# Minibinder substitutions against a betaproteobacterial transmembrane protein

A phenylalanine surrounded by other aromatic and aliphatic side chains marks this site, with an arginine-rich strand nearby. The target is a transmembrane protein from Betaproteobacteria, possibly a single domain of it, and the binder had 84 residues. All structures and changes in binding below came from computation, not experiment.

Target sequence: MFTLPGAGLATYGAEADDALVVEYQLKAAFVYNFAKFVEWPADGGVDATAFTLCIVGELPYHVMQQALAGKRIRGLPLVIRSLNSPAGAEGCQLLFVGAGAGHLSSAPVAAVPVLTVGESGDFLRSGGMINLVRVDNRLRFEIARSTGERAGLKFSSQLLKLATPAGDGP

Starting binder: MKKIKIKNDLLVPIQIDDKINFLPLFLDDEDIDKEKYFRELQDNVDLDPRKAVKKVVKYSELSEEEKEKAKESFKKYGLDVEFE

That phenylalanine, the target's Phe30, formed a hydrophobic patch with Phe34, Phe37, Phe141 and Leu162. The binder's first helix lay across it, while flanking loops reached the target's Tyr32 on one side and Arg138 on the other. Each candidate carried substitutions in the parent, meaning the best binder up to that point.

## 1. N8Q, V45I and L47P

Among these binder loop residues, Asn8 had no steady contact and Val45 touched the target's Leu26. Leu47 packed against target Glu23, Leu26 and Arg134, with backbone hydrogen bonds to Arg134 and Asn137. Against the parent, this candidate lost on predicted affinity.

Gln8 stayed free and Ile45 kept its contact. Pro47 lay against target Arg134, Arg138 and Leu139 without either hydrogen bond, and the binder's Asp46 lost its salt bridge to Arg138. Proline has no backbone NH to donate, making it the likeliest cause.

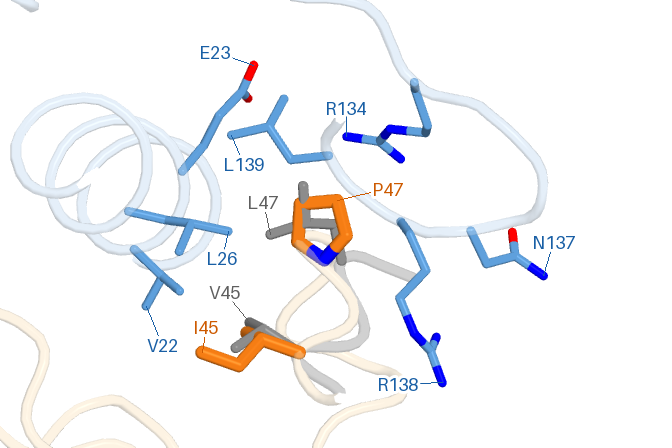
L47P and V45I near target Leu26, Arg134, Asn137 and Arg138, with old side chains gray, new ones orange and target residues blue. Only one of the repeated predictions is pictured each time, with dashes for its possible hydrogen bonds; a bond that most other predictions lack is treated as absent in the text.

## 2. K34D, F38M and A52Q

In the binder's first helix, Lys34 touched target Lys36 and Phe37, and Phe38 covered the hydrophobic patch. Loop residue Ala52 touched target Glu15. The candidate was predicted to bind about as well as the parent, which was retained.

Asp34 formed a salt bridge with Lys36, Met38 covered most of the patch, and Gln52 reached target Val22. The binder's Lys55 lost its salt bridge to target Asp18, so gains and losses may have cancelled.

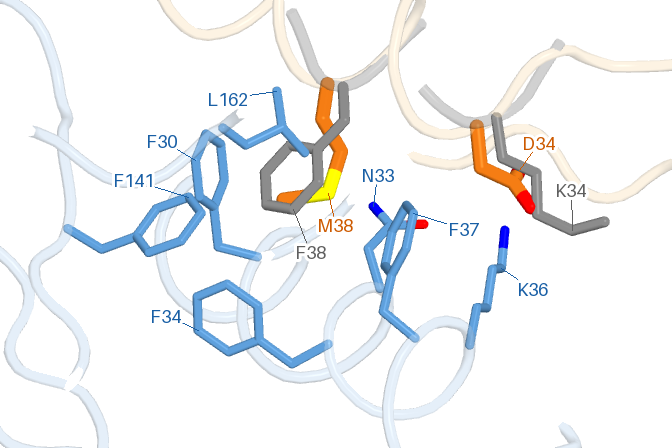
F38M and K34D beside target Phe30, Phe34, Lys36 and Phe37.

## 3. D46Y and P49L

The binder's Asp46 formed a salt bridge with target Arg138, while Pro49 only grazed target Ala19 and Arg134. The predictions made this pair a loser for binding.

Tyr46 hydrogen-bonded to Arg138 and Leu49 rested on Ala19, but the binder's Leu47 lost its contact with Leu26 and its hydrogen bond to Arg134. Removing a charge pair and a rigid proline together may have unsettled the loop.

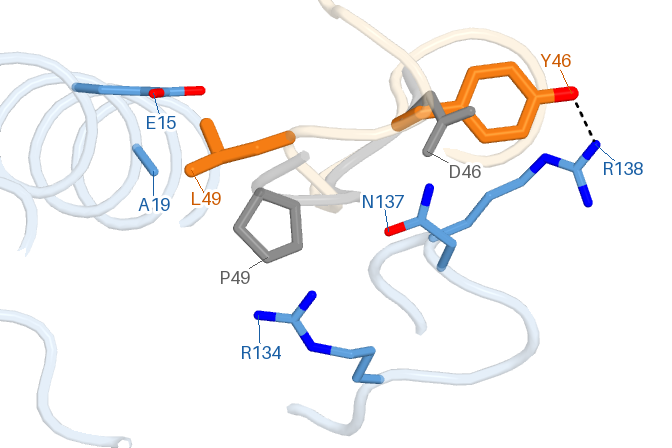
D46Y and P49L near target Ala19, Asn137 and Arg138.

## 4. L10V, R39A and D46E

In the binder, Leu10 brushed target Ala67, helical Arg39 leaned on target Leu162, and Asp46 paired with Arg138. These substitutions left the binder less potent than the parent in the prediction.

Val10 had no steady contact and Ala39 scarcely reached Leu162, while Glu46 preserved the salt bridge. Either the lost packing or the longer acid could have been responsible.

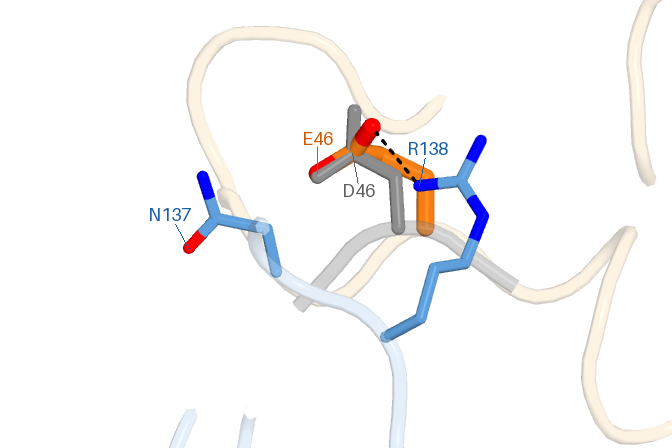
D46E beside target Asn137 and Arg138.

## 5. L41Y, Q42K and D48K

On the binder's first helix, Leu41 touched target Leu26, and Gln42 lay against Phe30, Arg140 and Phe141, with its backbone hydrogen-bonded to Arg140. Loop residue Asp48 touched target Asn137. Together, the substitutions were predicted to weaken binding greatly.

Tyr41 hydrogen-bonded to the backbone of Leu26, and the backbone of Lys48 to Asn137. Lys42, however, placed a positive charge near Arg140, and the binder's Asp43 lost its salt bridge to that arginine. Repulsion from the basic strand was a plausible cause.

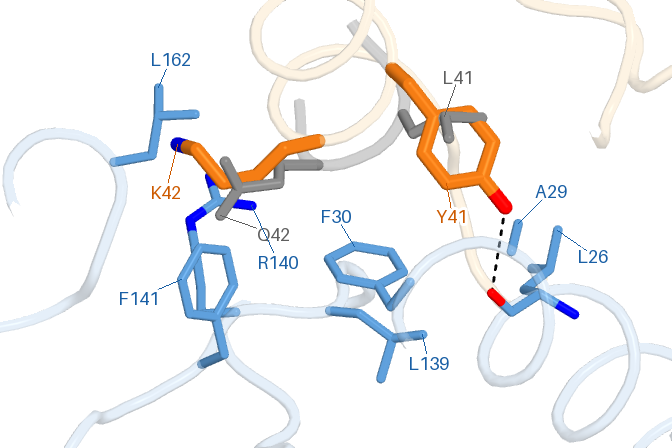
Q42K and L41Y near target Leu26, Phe30 and Arg140.

## 6. F38A and V56T

The binder's Phe38 spanned the hydrophobic patch, and loop residue Val56 touched target Val22 and Gln25. Against the parent, the candidate roughly tied on computed affinity and was not kept.

Ala38 reached only target Leu162, while Thr56 hydrogen-bonded to Gln25. The contacts did not readily explain how so much packing could go at so little cost. The new bond may have compensated, or the ring mattered less than it appeared to.

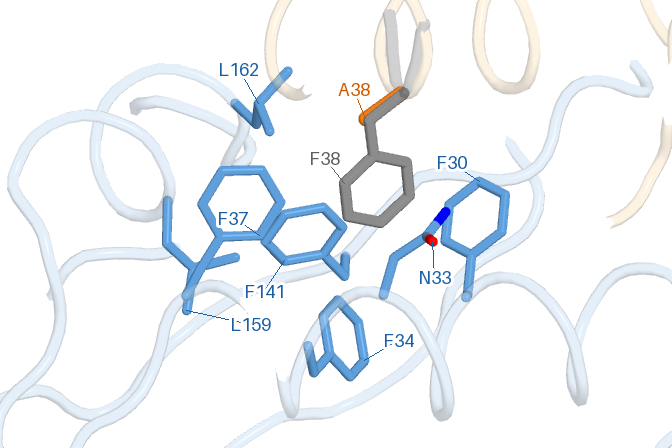
F38A facing target Phe30, Phe34, Phe37, Phe141 and Leu162.

## 7. L41Y and D46T

The binder's Leu41 rested on target Leu26, and Asp46 paired with Arg138. This candidate was modelled as a weaker binder than the parent.

Tyr41 only skimmed target Phe30 and Asn33, and Thr46 hardly met Asn137. A hydrophobic contact and a salt bridge had both gone, and either loss could have mattered.

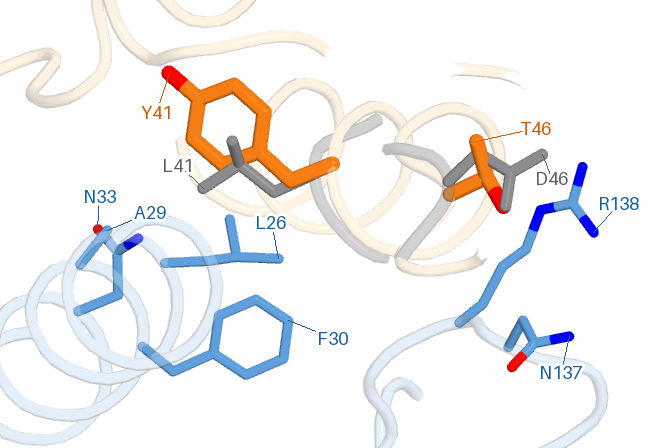
L41Y and D46T near target Leu26, Phe30, Asn137 and Arg138.

## 8. F26W and E35Q

The binder's loop residue Phe26 sat among target Ala28, Ala29, Tyr32, Ala67, Leu68 and Lys71. Helical Glu35 touched target Gln158 and Leu162 and formed a salt bridge with Lys161. In the predictions, the pair was a loser for binding.

Trp26 kept the same neighbours. Gln35 hydrogen-bonded to the backbone of Gln158 but gave up the salt bridge. The missing charge was the more visible explanation, although the larger ring may also have fitted less well.

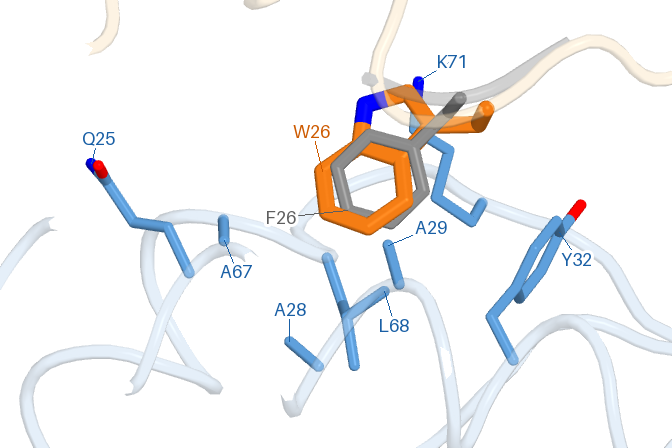
F26W among target Ala28, Ala29, Tyr32, Ala67, Leu68 and Lys71.

## 9. V12I, L27I and F38M

The binder's Val12, in its second strand, had no steady contact. Loop residue Leu27 hydrogen-bonded through its backbone to target Lys36, and Phe38 covered the patch. The substitutions made the binder more potent by prediction, and this candidate became the parent.

Ile12 reached target Leu26, Ile27 kept the backbone bond, and Met38 lay on Phe30, Asn33, Phe37 and Leu162. The binder's Leu41 also gained target Phe30, and Val53 reached Asp18 and Ala19. Better overall seating seemed likely, but no single substitution could be credited.

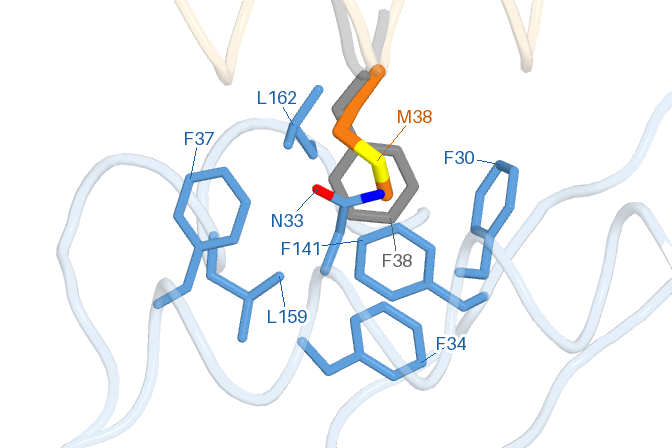
F38M against target Phe30, Asn33, Phe37 and Leu162.

## 10. A52Q and F74Y

In the new parent, neither loop residue Ala52 nor Phe74, in the binder's second helix, touched the target steadily. The pair was predicted to strengthen binding, and both substitutions were carried forward.

Gln52 just grazed target Val22 and Tyr74 made no steady contact. The binder's Leu25 replaced Ile12 against target Leu26. These small shifts did not explain the gain.

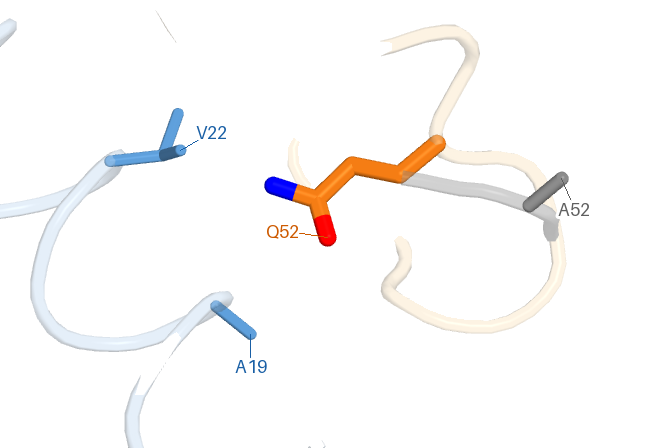
A52Q near target Ala19 and Val22, with the old binder laid onto the new pose.

## 11. M38F and Q52A

These substitutions restored starting residues where the binder's Met38 lay on the patch and Gln52 grazed target Val22. Against the parent, the candidate about tied on predicted affinity, so Met38 and Gln52 stayed.

Phe38 regained target Phe34 and Phe141, Ala52 had no steady contact, and the binder's Leu41 lost Phe30. The tie suggested that the earlier gains did not depend on Met38 and Gln52.

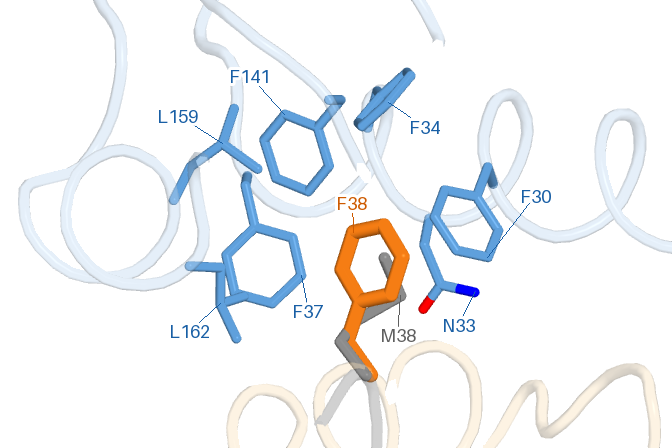
M38F against target Phe30, Phe34, Phe37 and Phe141.

## 12. Y37L, M38E and D48N

The binder's helical Tyr37 brushed target Asn33, Met38 occupied the patch, and Asp48 touched target Asn137. This candidate was predicted to be a far weaker binder than the parent.

Neither Leu37 nor Glu38 held a steady contact, and Asn48 barely reached Asn137. Since even alanine had been tolerated at position 38, the cost of burying a charge was a likelier explanation than lost bulk alone.

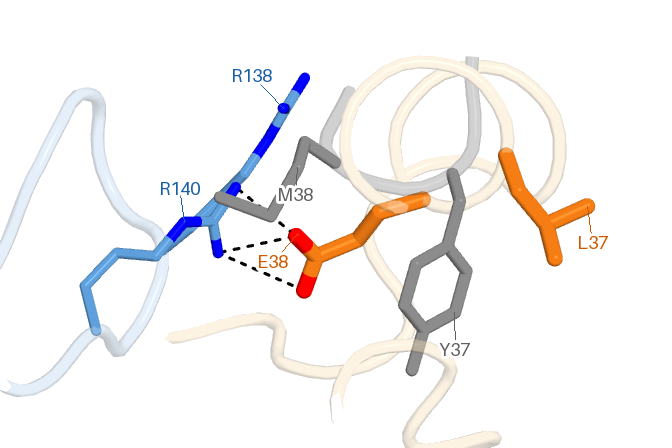
M38E and Y37L with target Arg138 and Arg140, the old binder laid onto the new pose.

## 13. Y37R and Q42N

The binder's Tyr37 lightly touched target Asn33. Gln42 lay against target Phe30 and Arg140, hydrogen-bonding through its backbone to Arg140 and through its side chain to the backbone of Leu162. The computation made this pair a loser for binding.

Arg37 found no steady partner. Asn42 kept Arg140 but lost Phe30 and Leu162, probably because it was too short to span them. The binder's Phe26 also lost some packing.

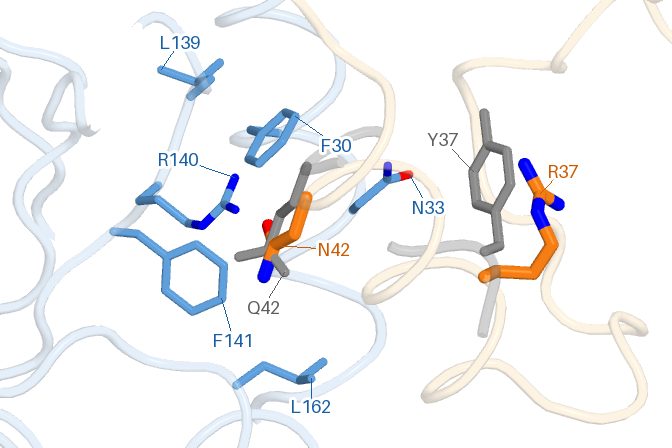
Q42N and Y37R near target Phe30, Asn33, Arg140 and Leu162.

## 14. I27V and K34Y

The backbone of the binder's Ile27 hydrogen-bonded to target Lys36, and Lys34 lay against Lys36 and Phe37. The substitutions rendered the binder less potent than the parent in the model.

Val27 kept the backbone bond, while Tyr34 kept both neighbours and added a hydrogen bond to Lys36. The contacts offered no explanation for the decline.

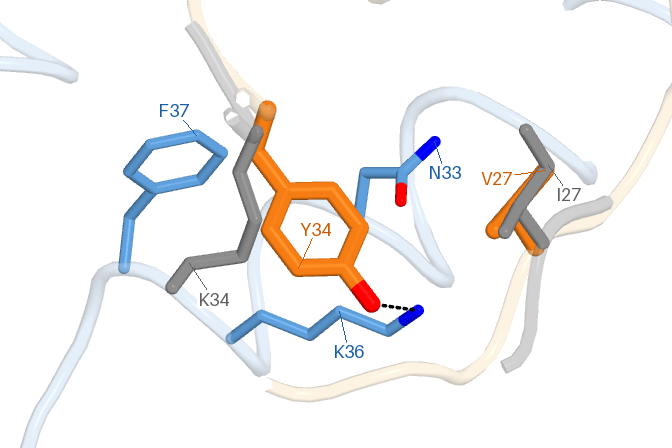
K34Y and I27V near target Asn33, Lys36 and Phe37.

## 15. D9M, D46L and K55T

These binder loop residues each formed a salt bridge with the target: Asp9 with Lys71, Asp46 with Arg138, and Lys55 with Asp18. The substitutions were predicted to weaken binding sharply.

Met9 had no steady contact, Leu46 lay against target Asn137 and Arg138, and Thr55 touched Val22. Nonpolar packing apparently could not replace the lost charge pairs.

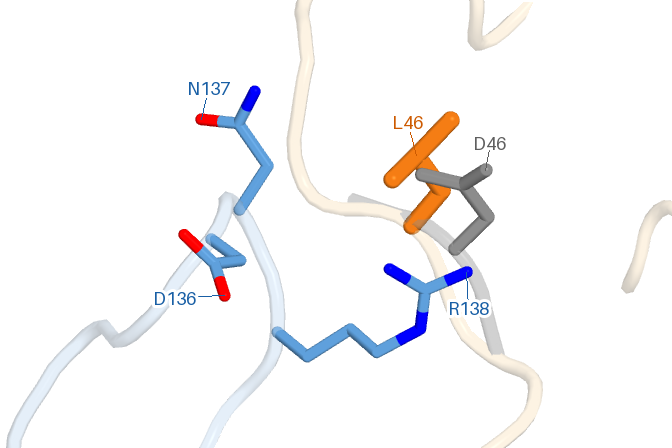
D46L beside target Asp136, Asn137 and Arg138.

## The resulting design

The best design was candidate 10, carrying V12I, L27I, F38M, A52Q and F74Y. It was predicted to bind far better than the start, with a confidently modelled interface.

Final binder: MKKIKIKNDLLIPIQIDDKINFLPLFIDDEDIDKEKYMRELQDNVDLDPRKQVKKVVKYSELSEEEKEKAKESYKKYGLDVEFE

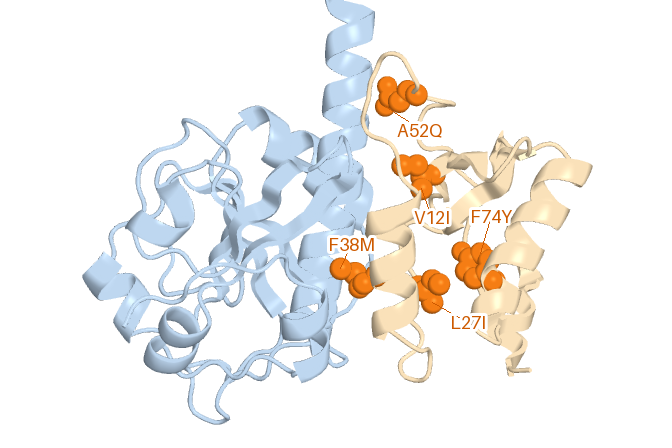
The final complex, with the target pale blue, the binder pale orange and side chains that differ from the start as orange spheres.

## What the target wants from a binder

The predictions favored a nonpolar centre: methionine or phenylalanine at binder position 38 and leucine at 41 over the target's Phe30 patch, with Phe26 beside target Tyr32. They favored glutamine at 42, long enough to link Phe30, Arg140 and Leu162, and leucine at 47, with its backbone bonded to target Asn137.

Around this centre, the favored design matched the target's charges, pairing binder Asp9 with Lys71, Glu35 with Lys161, Asp43 with Arg140, Asp46 with Arg138 and Lys55 with Asp18. Every candidate that altered Asp46 was predicted to bind less well, even with glutamate.

The predictions argued against a charge at binder position 38, lysine near target Arg140, proline at 47, tyrosine at 41 and removing several salt bridges at once. Because substitutions always came in groups, each of these preferences remains an inference.